Engineer: The target is a STAS/SEC14 domain-containing protein from Flavobacteriaceae: MIESAIKLDFGKITIIDNILIAELDEGILFDVEDNRKLLNLGNKIFKGMPYGYISNRVHSYAVNPMIYLDSSSTMNLKAIAVVSRNTVCQKNTLLEKQFYKEEDSFEVFDTLESAINWIRIKI

The starting design is a 69-residue minibinder: MLETLSEIITDHKEKAAKTAQAHKEAVEAGGSSPEAIARVEKNRLKTRAYRDNAKVAQGLYEIYKRMAQ

A model of the two together, with the target as the first chain:
């Protein structure tokens, strides 16, 4: 599948191989229901096959870290990468990481390319 | 954890103050071009995001503080 965006109410996603890349909208509060929509979409797109998720944080938004409880119980989601060069966002992500069951499967990167390479190793 | 949450709260409040000032300045500068309108809206939305992040961190701080007692 080529790099085409799928538009959602709260952002856009791009699919590359077995990787779902999300760029969420400026100023939202990304909460449990929003994350469930992404988890459902990932399951539908990948047909239950293993996949990785990249949060490409190009915009400033809030995340409820409790969303990762649902992410942790999603069996075919194997890895989460967060891409940000913003140090405040990176500190938040360390807090978010503590809510994900598999610590070694949640990592922060400065670039999208490094996140993609890491995800390919994990899945 | 309490120290990390305190830093997160402070950092986000500082960022919110900066973007709130930028929002105020963009409003005062005015203009009806798409670029001028976007600048006002972008700073408003960034400020909201930083404030929401601070509120989430504050809520977690209060929970962890009670657990430490």
């Amino acid at each position: 599948m080529i790099e085409s965006a799928i538009k959602l109410d709260f952002g856009k996603i791009t699919i590359i191989d077995n990787i779902l890349i999300a760029e969420l909208d400026e100023g939202i509060l990304f909460d449990v229901e929003d994350n469930r929509k992404l988890l459902n979409l990932g399951n539908k797109i990948f047909k239950g096959m293993p996949y990785g998720y990249i949060s490409n944080r190009v915009h400033s938004y809030a995340v409820n870290p409790m969303i990762y409880l649902d992410s942790s119980s999603t069996m075919n989601l194997k890895a989460i990468a967060v891409v940000s060069r913003n140090t405040v966002c990176q500190k938040n992500t360390l807090l978010e990481k503590q809510f994900y069951k598999e610590e070694d499967s949640f990592e922060v990167f400065d670039t999208l390319e490094s996140a993609i390479n890491w995800i390919r190793i994990k899945i | 954890m309490l120290e990390t949450l305190s830093e997160i709260i402070t950092d986000h409040k500082e960022k919110a103050a900066k973007t709130a000032q930028a929002h105020k300045e963009a409003v005062e500068a005015g203009g009806s071009s798409p670029e001028a309108i976007a600048r006002v809206e972008k700073n408003r939305l960034k400020t909201r995001a930083y404030r929401d992040n601070a509120k989430v961190a504050q809520g977690l701080y209060e929970i962890y503080k009670r657990m430490a007692q």

How does it sit?

Analyst: The binder's helix 1 lies against the target helix bearing Val88, Lys91, Asn92 and Leu95. Helix 2 crosses the target's loops at Glu26–Gly27 and Ser60–Ala62, then reaches its Pro65 and Phe99. All structures and binding effects here are computed predictions, not experimental findings.

Engineer: What does V56D do in helix 2?

Analyst: Predicted binding is reduced. Val56 rests against the target's Pro65, whereas the aspartate variant cannot be placed reliably. A charge probably suits that nonpolar ring poorly.

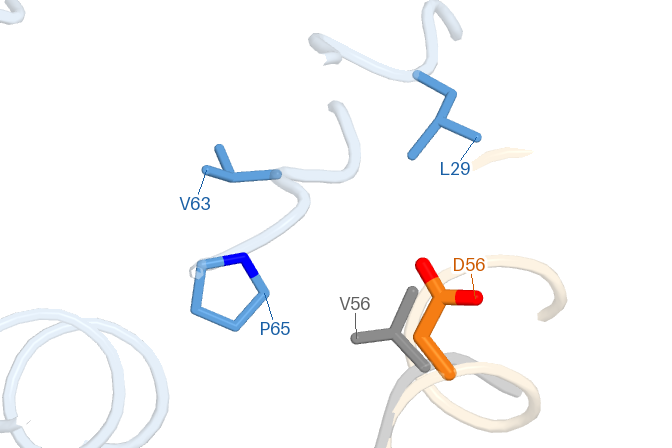
V56D near target Leu29, Val63 and Pro65, with the old side chain gray, the new one orange and target residues blue. Throughout, dashed lines are the polar contacts of just the one model drawn; the text counts only contacts that most of the models share.

Engineer: And H12F with L45G, one in each helix?

Analyst: Predicted affinity decreases. His12 touches target Val88 and hydrogen-bonds to Asn92, while Leu45 covers target Glu26 and Gly27. Phenylalanine cannot make that bond and glycine has no side chain, but the new pose is uncertain and neither change can be blamed alone.

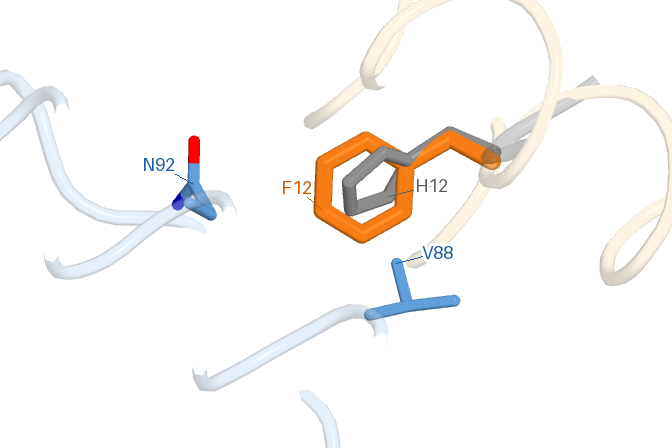
H12F beside target Val88 and Asn92.

Engineer: What about Y50L in helix 2?

Analyst: It reduces predicted binding. Tyr50 only grazes target Ser60 and Asn86, and the leucine variant has no dependable pose, so the contacts do not explain the loss.

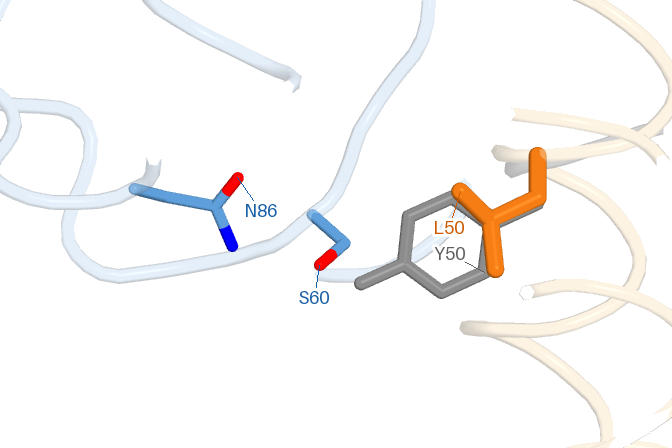
Y50L with target Ser60 and Asn86.

Engineer: How does R48H fare on the same helix?

Analyst: Predicted affinity decreases. Arg48 hydrogen-bonds to the backbone of target Gly27. Histidine may be too short to reach it, though its placement is unresolved.

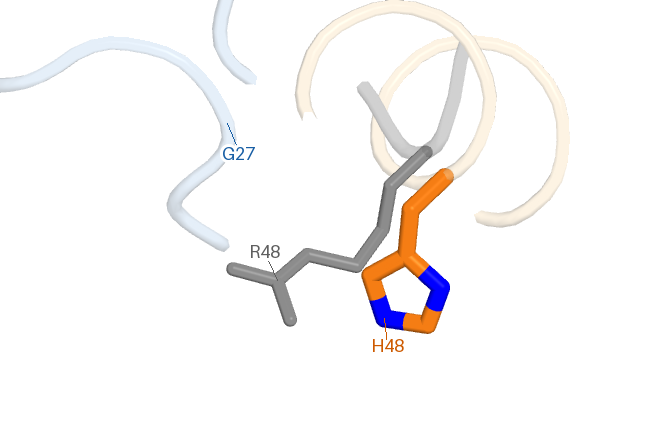
R48H near target Gly27.

Engineer: And histidine nearby, K46H?

Analyst: Predicted binding is reduced. Lys46 lies against target Glu26, forms a salt bridge with it and hydrogen-bonds to target Ser60. No clear pose emerges, but a shorter, mostly neutral histidine would probably weaken that charge pairing.

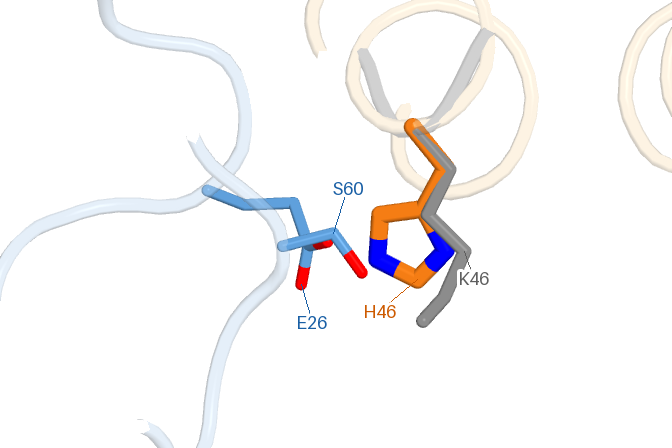
K46H with target Glu26 and Ser60.

Engineer: What happens with E7Q in helix 1?

Analyst: Predicted affinity decreases. Glu7 only brushes target Lys91, and the variant's position is uncertain. Losing an attractive negative charge could matter, though so faint a contact is thin evidence.

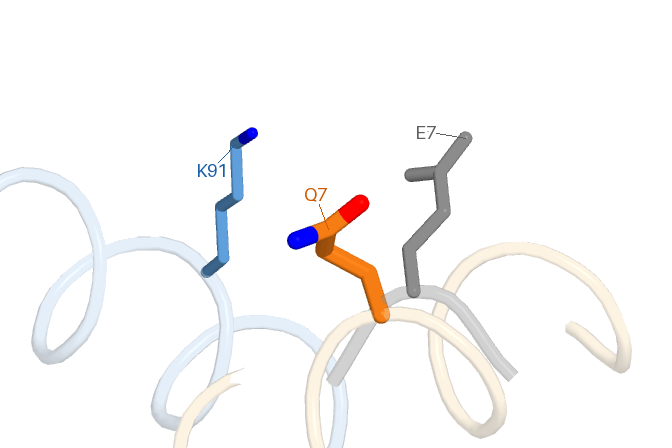
E7Q beside target Lys91.

Engineer: What about its neighbor, I8L?

Analyst: Predicted binding is greatly improved, and this becomes the baseline. Leu8 keeps isoleucine's contacts with target Lys91 and Leu95 and adds Asn92. Meanwhile, the binder's Asn53 trades its hydrogen bond to Asn92 for one to the target's Val63 backbone. Leucine branches farther from the main chain, which may fit this helical surface better.

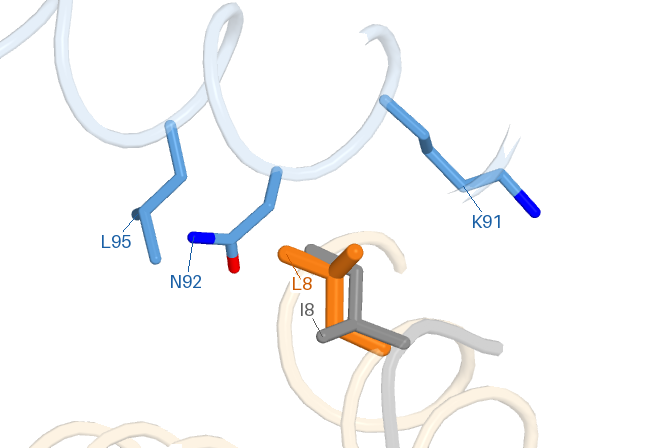
I8L with target Lys91, Asn92 and Leu95.

Engineer: On that baseline, what does L45R do?

Analyst: Predicted affinity decreases sharply. Leucine lies over target Glu26 and Gly27, while arginine yields no trustworthy arrangement. Its bulky charged tip may be hard to accommodate, even near an acidic residue.

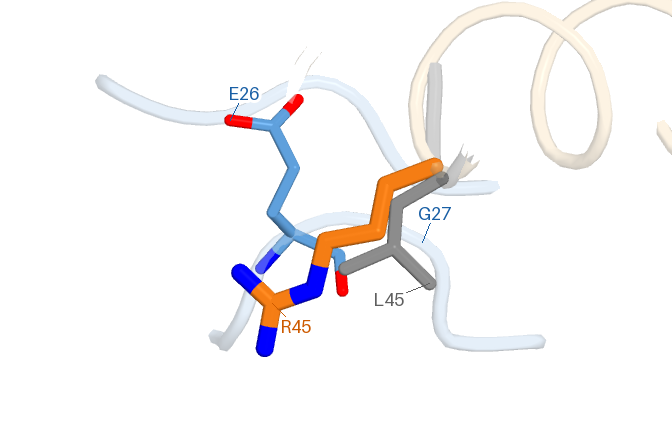
L45R near target Glu26 and Gly27.

Engineer: And A49E in helix 2?

Analyst: Predicted binding is greatly reduced. Ala49's methyl group sits against target Ser60 and Tyr61. The variant's contacts are uncertain, but glutamate probably brings too much bulk and polarity to this close approach.

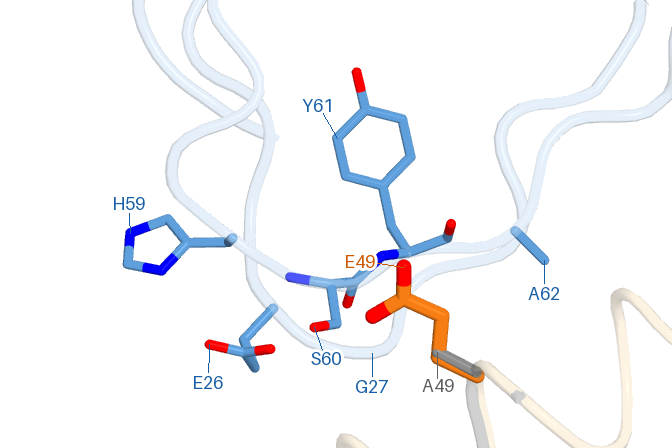
A49E among target Glu26, Gly27, Ser60 and Tyr61.

Engineer: How about V56L?

Analyst: There is a large decrease in predicted affinity. Valine contacts target Pro65, whereas leucine leaves the binding geometry unresolved. Both are hydrophobic, which suggests that shape matters here too.

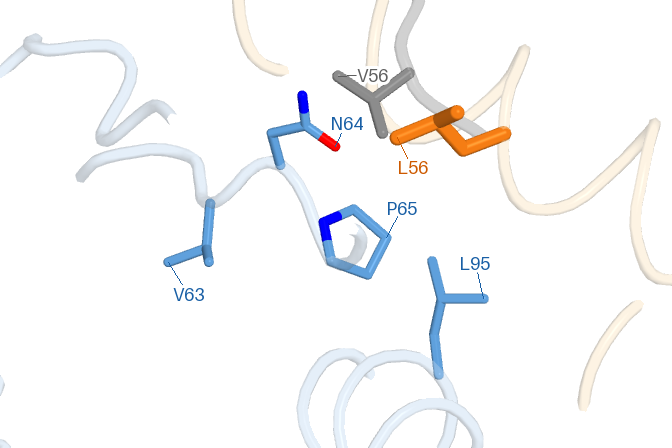
V56L near target Val63, Asn64, Pro65 and Leu95.

Engineer: What does D11E do in helix 1?

Analyst: Predicted affinity increases, and the change joins the baseline. Glu11 preserves aspartate's salt bridge with target Lys91 and also rests against that lysine. The extra methylene plausibly provides reach for packing while retaining the charge.

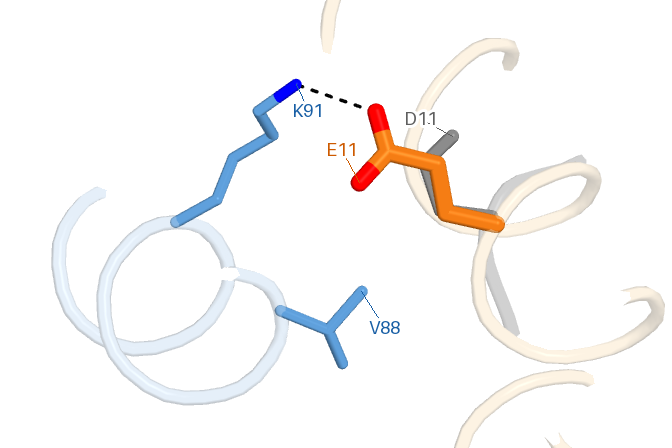
D11E beside target Val88 and Lys91.

Engineer: What about S32D in the loop, with D52N in helix 2?

Analyst: Together they greatly reduce predicted binding. Position 32 has no persistent target contact either way. Asp52 skims target Leu29 and Ala62, and asparagine also skims Gly27 and Ile28. The binder's His12 exchanges packing for a hydrogen bond at target Asn92, while its Glu11 and Lys46 lose packing against target Lys91 and Ser60, respectively. That loosening may matter, but neither change is isolated.

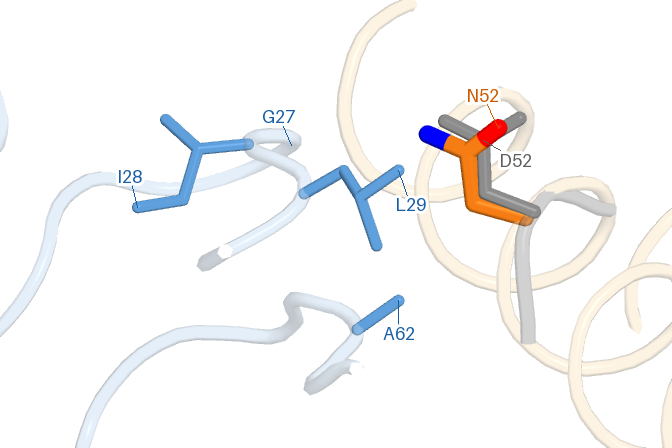
D52N with target Gly27, Ile28, Leu29 and Ala62.

Engineer: And A49S?

Analyst: Predicted affinity decreases steeply. Serine keeps alanine's contacts with target Ser60 and Tyr61 and adds a hydrogen bond to the Tyr61 backbone. Despite other gains, the binder's Leu8 loses target Asn92 and Leu95, and its Glu11 loses packing against Lys91. Taken with A49E, this suggests that the site prefers a small nonpolar group, and that an added hydrogen bond can cost packing elsewhere.

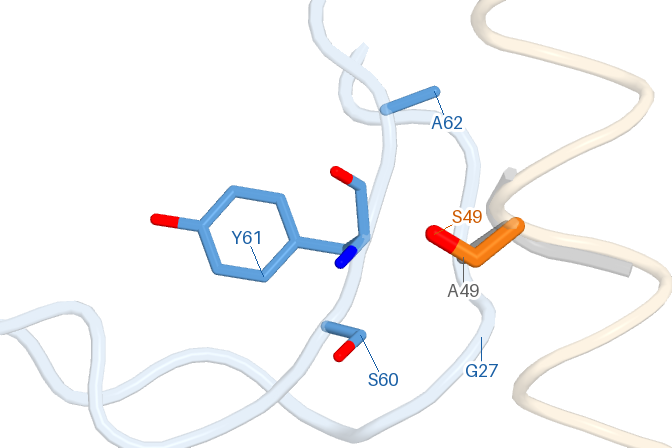
A49S among target Gly27, Ser60, Tyr61 and Ala62.

Engineer: How does T4L in helix 1 fare alongside V56I?

Analyst: Predicted binding is improved, and both enter the baseline. Thr4 has no lasting contact, whereas Leu4 meets target Lys91, Leu94 and Leu95. Ile56 stays on target Pro65, and the binder's Met1, Tyr50 and Leu60 gain packing against target Gln98, Val88 and Leu95, respectively. Leu4 may extend the hydrophobic surface, and isoleucine shares valine's branching near the backbone, unlike leucine or aspartate. Neither change can take the credit alone.

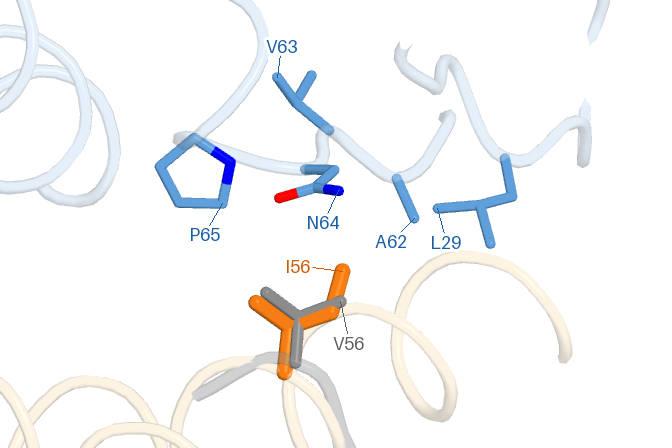
V56I near target Leu29, Val63 and Pro65.

Engineer: What about E7D with L45K?

Analyst: Predicted binding is essentially unchanged, so the baseline stays. Glu7 by now has packing and a salt bridge with target Lys91, and aspartate keeps both. Lys45 covers target Glu26 and Gly27 as leucine does, though the binder's Arg48 loses its bond to Gly27. Lysine's slimmer tip may fit where arginine's does not, but the paired changes could also offset each other.

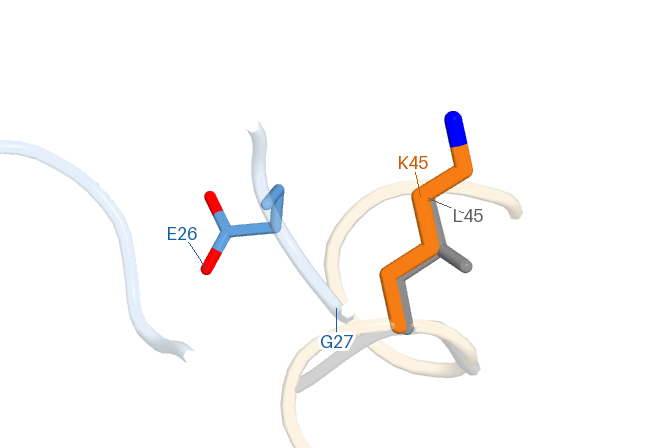
L45K beside target Glu26 and Gly27.

Engineer: And N53V in helix 2?

Analyst: Predicted affinity decreases greatly. Asn53 hydrogen-bonds to the backbone of target Tyr61 and Val63 and touches Ala62. Valine keeps only the Ala62 contact, and the binder shifts. Its Lys42 gains a salt bridge with target Glu26, among other new contacts, but its Met1 loses target Leu95 and Gln98, and its Leu4 loses Lys91. The amide probably holds helix 2 in register.

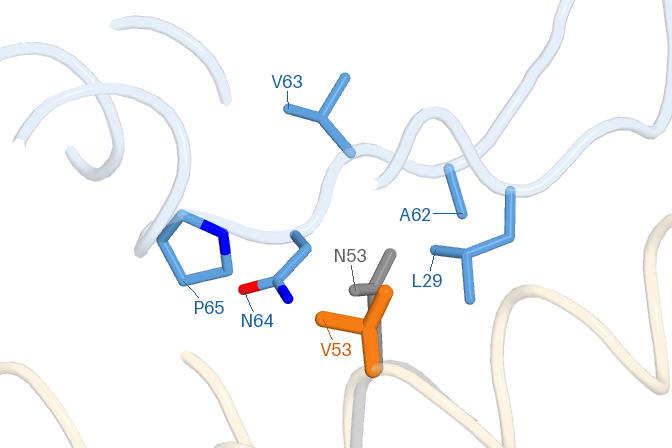
N53V with target Leu29, Ala62, Val63 and Pro65.

Engineer: Which design is best overall?

Analyst: The one carrying T4L, I8L, D11E and V56I. Its predicted binding is greatly improved over the start, and its interface is modelled with confidence. Its sequence is: MLELLSELITEHKEKAAKTAQAHKEAVEAGGSSPEAIARVEKNRLKTRAYRDNAKIAQGLYEIYKRMAQ

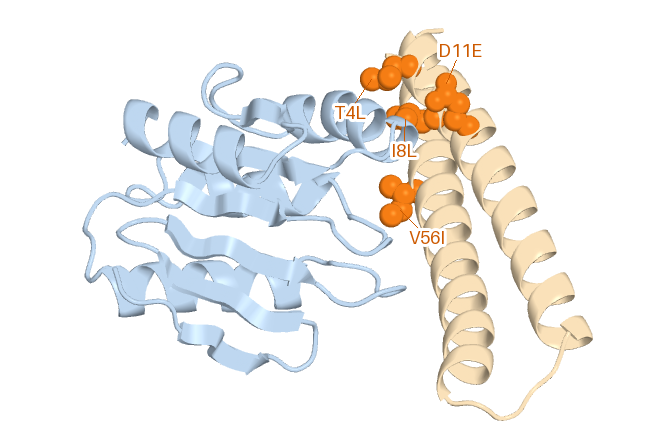
The final complex, with the target pale blue, the binder pale orange and side chains that differ from the start as orange spheres.

Engineer: What does this target want from a binder?

Analyst: On helix 1, the predictions favor leucines around the target's Leu95, most clearly at binder position 8, supported by 4 and 5. They also favor acidic residues at 7 and 11 beside target Lys91, with glutamate preferred at 11.

On helix 2, they favor Leu45, Lys46 and Arg48 along the target's Glu26–Gly27 loop, tyrosine at 50, and a small Ala49 and hydrogen-bonding Asn53 against the target's Ser60–Val63 stretch. Valine or isoleucine at 56, together with Leu60, covers target Pro65.

They disfavor neutralizing position 7, arginine at 45, histidine at 46 or 48, larger polar groups at 49, leucine at 50, losing the amide at 53, and aspartate or leucine at 56.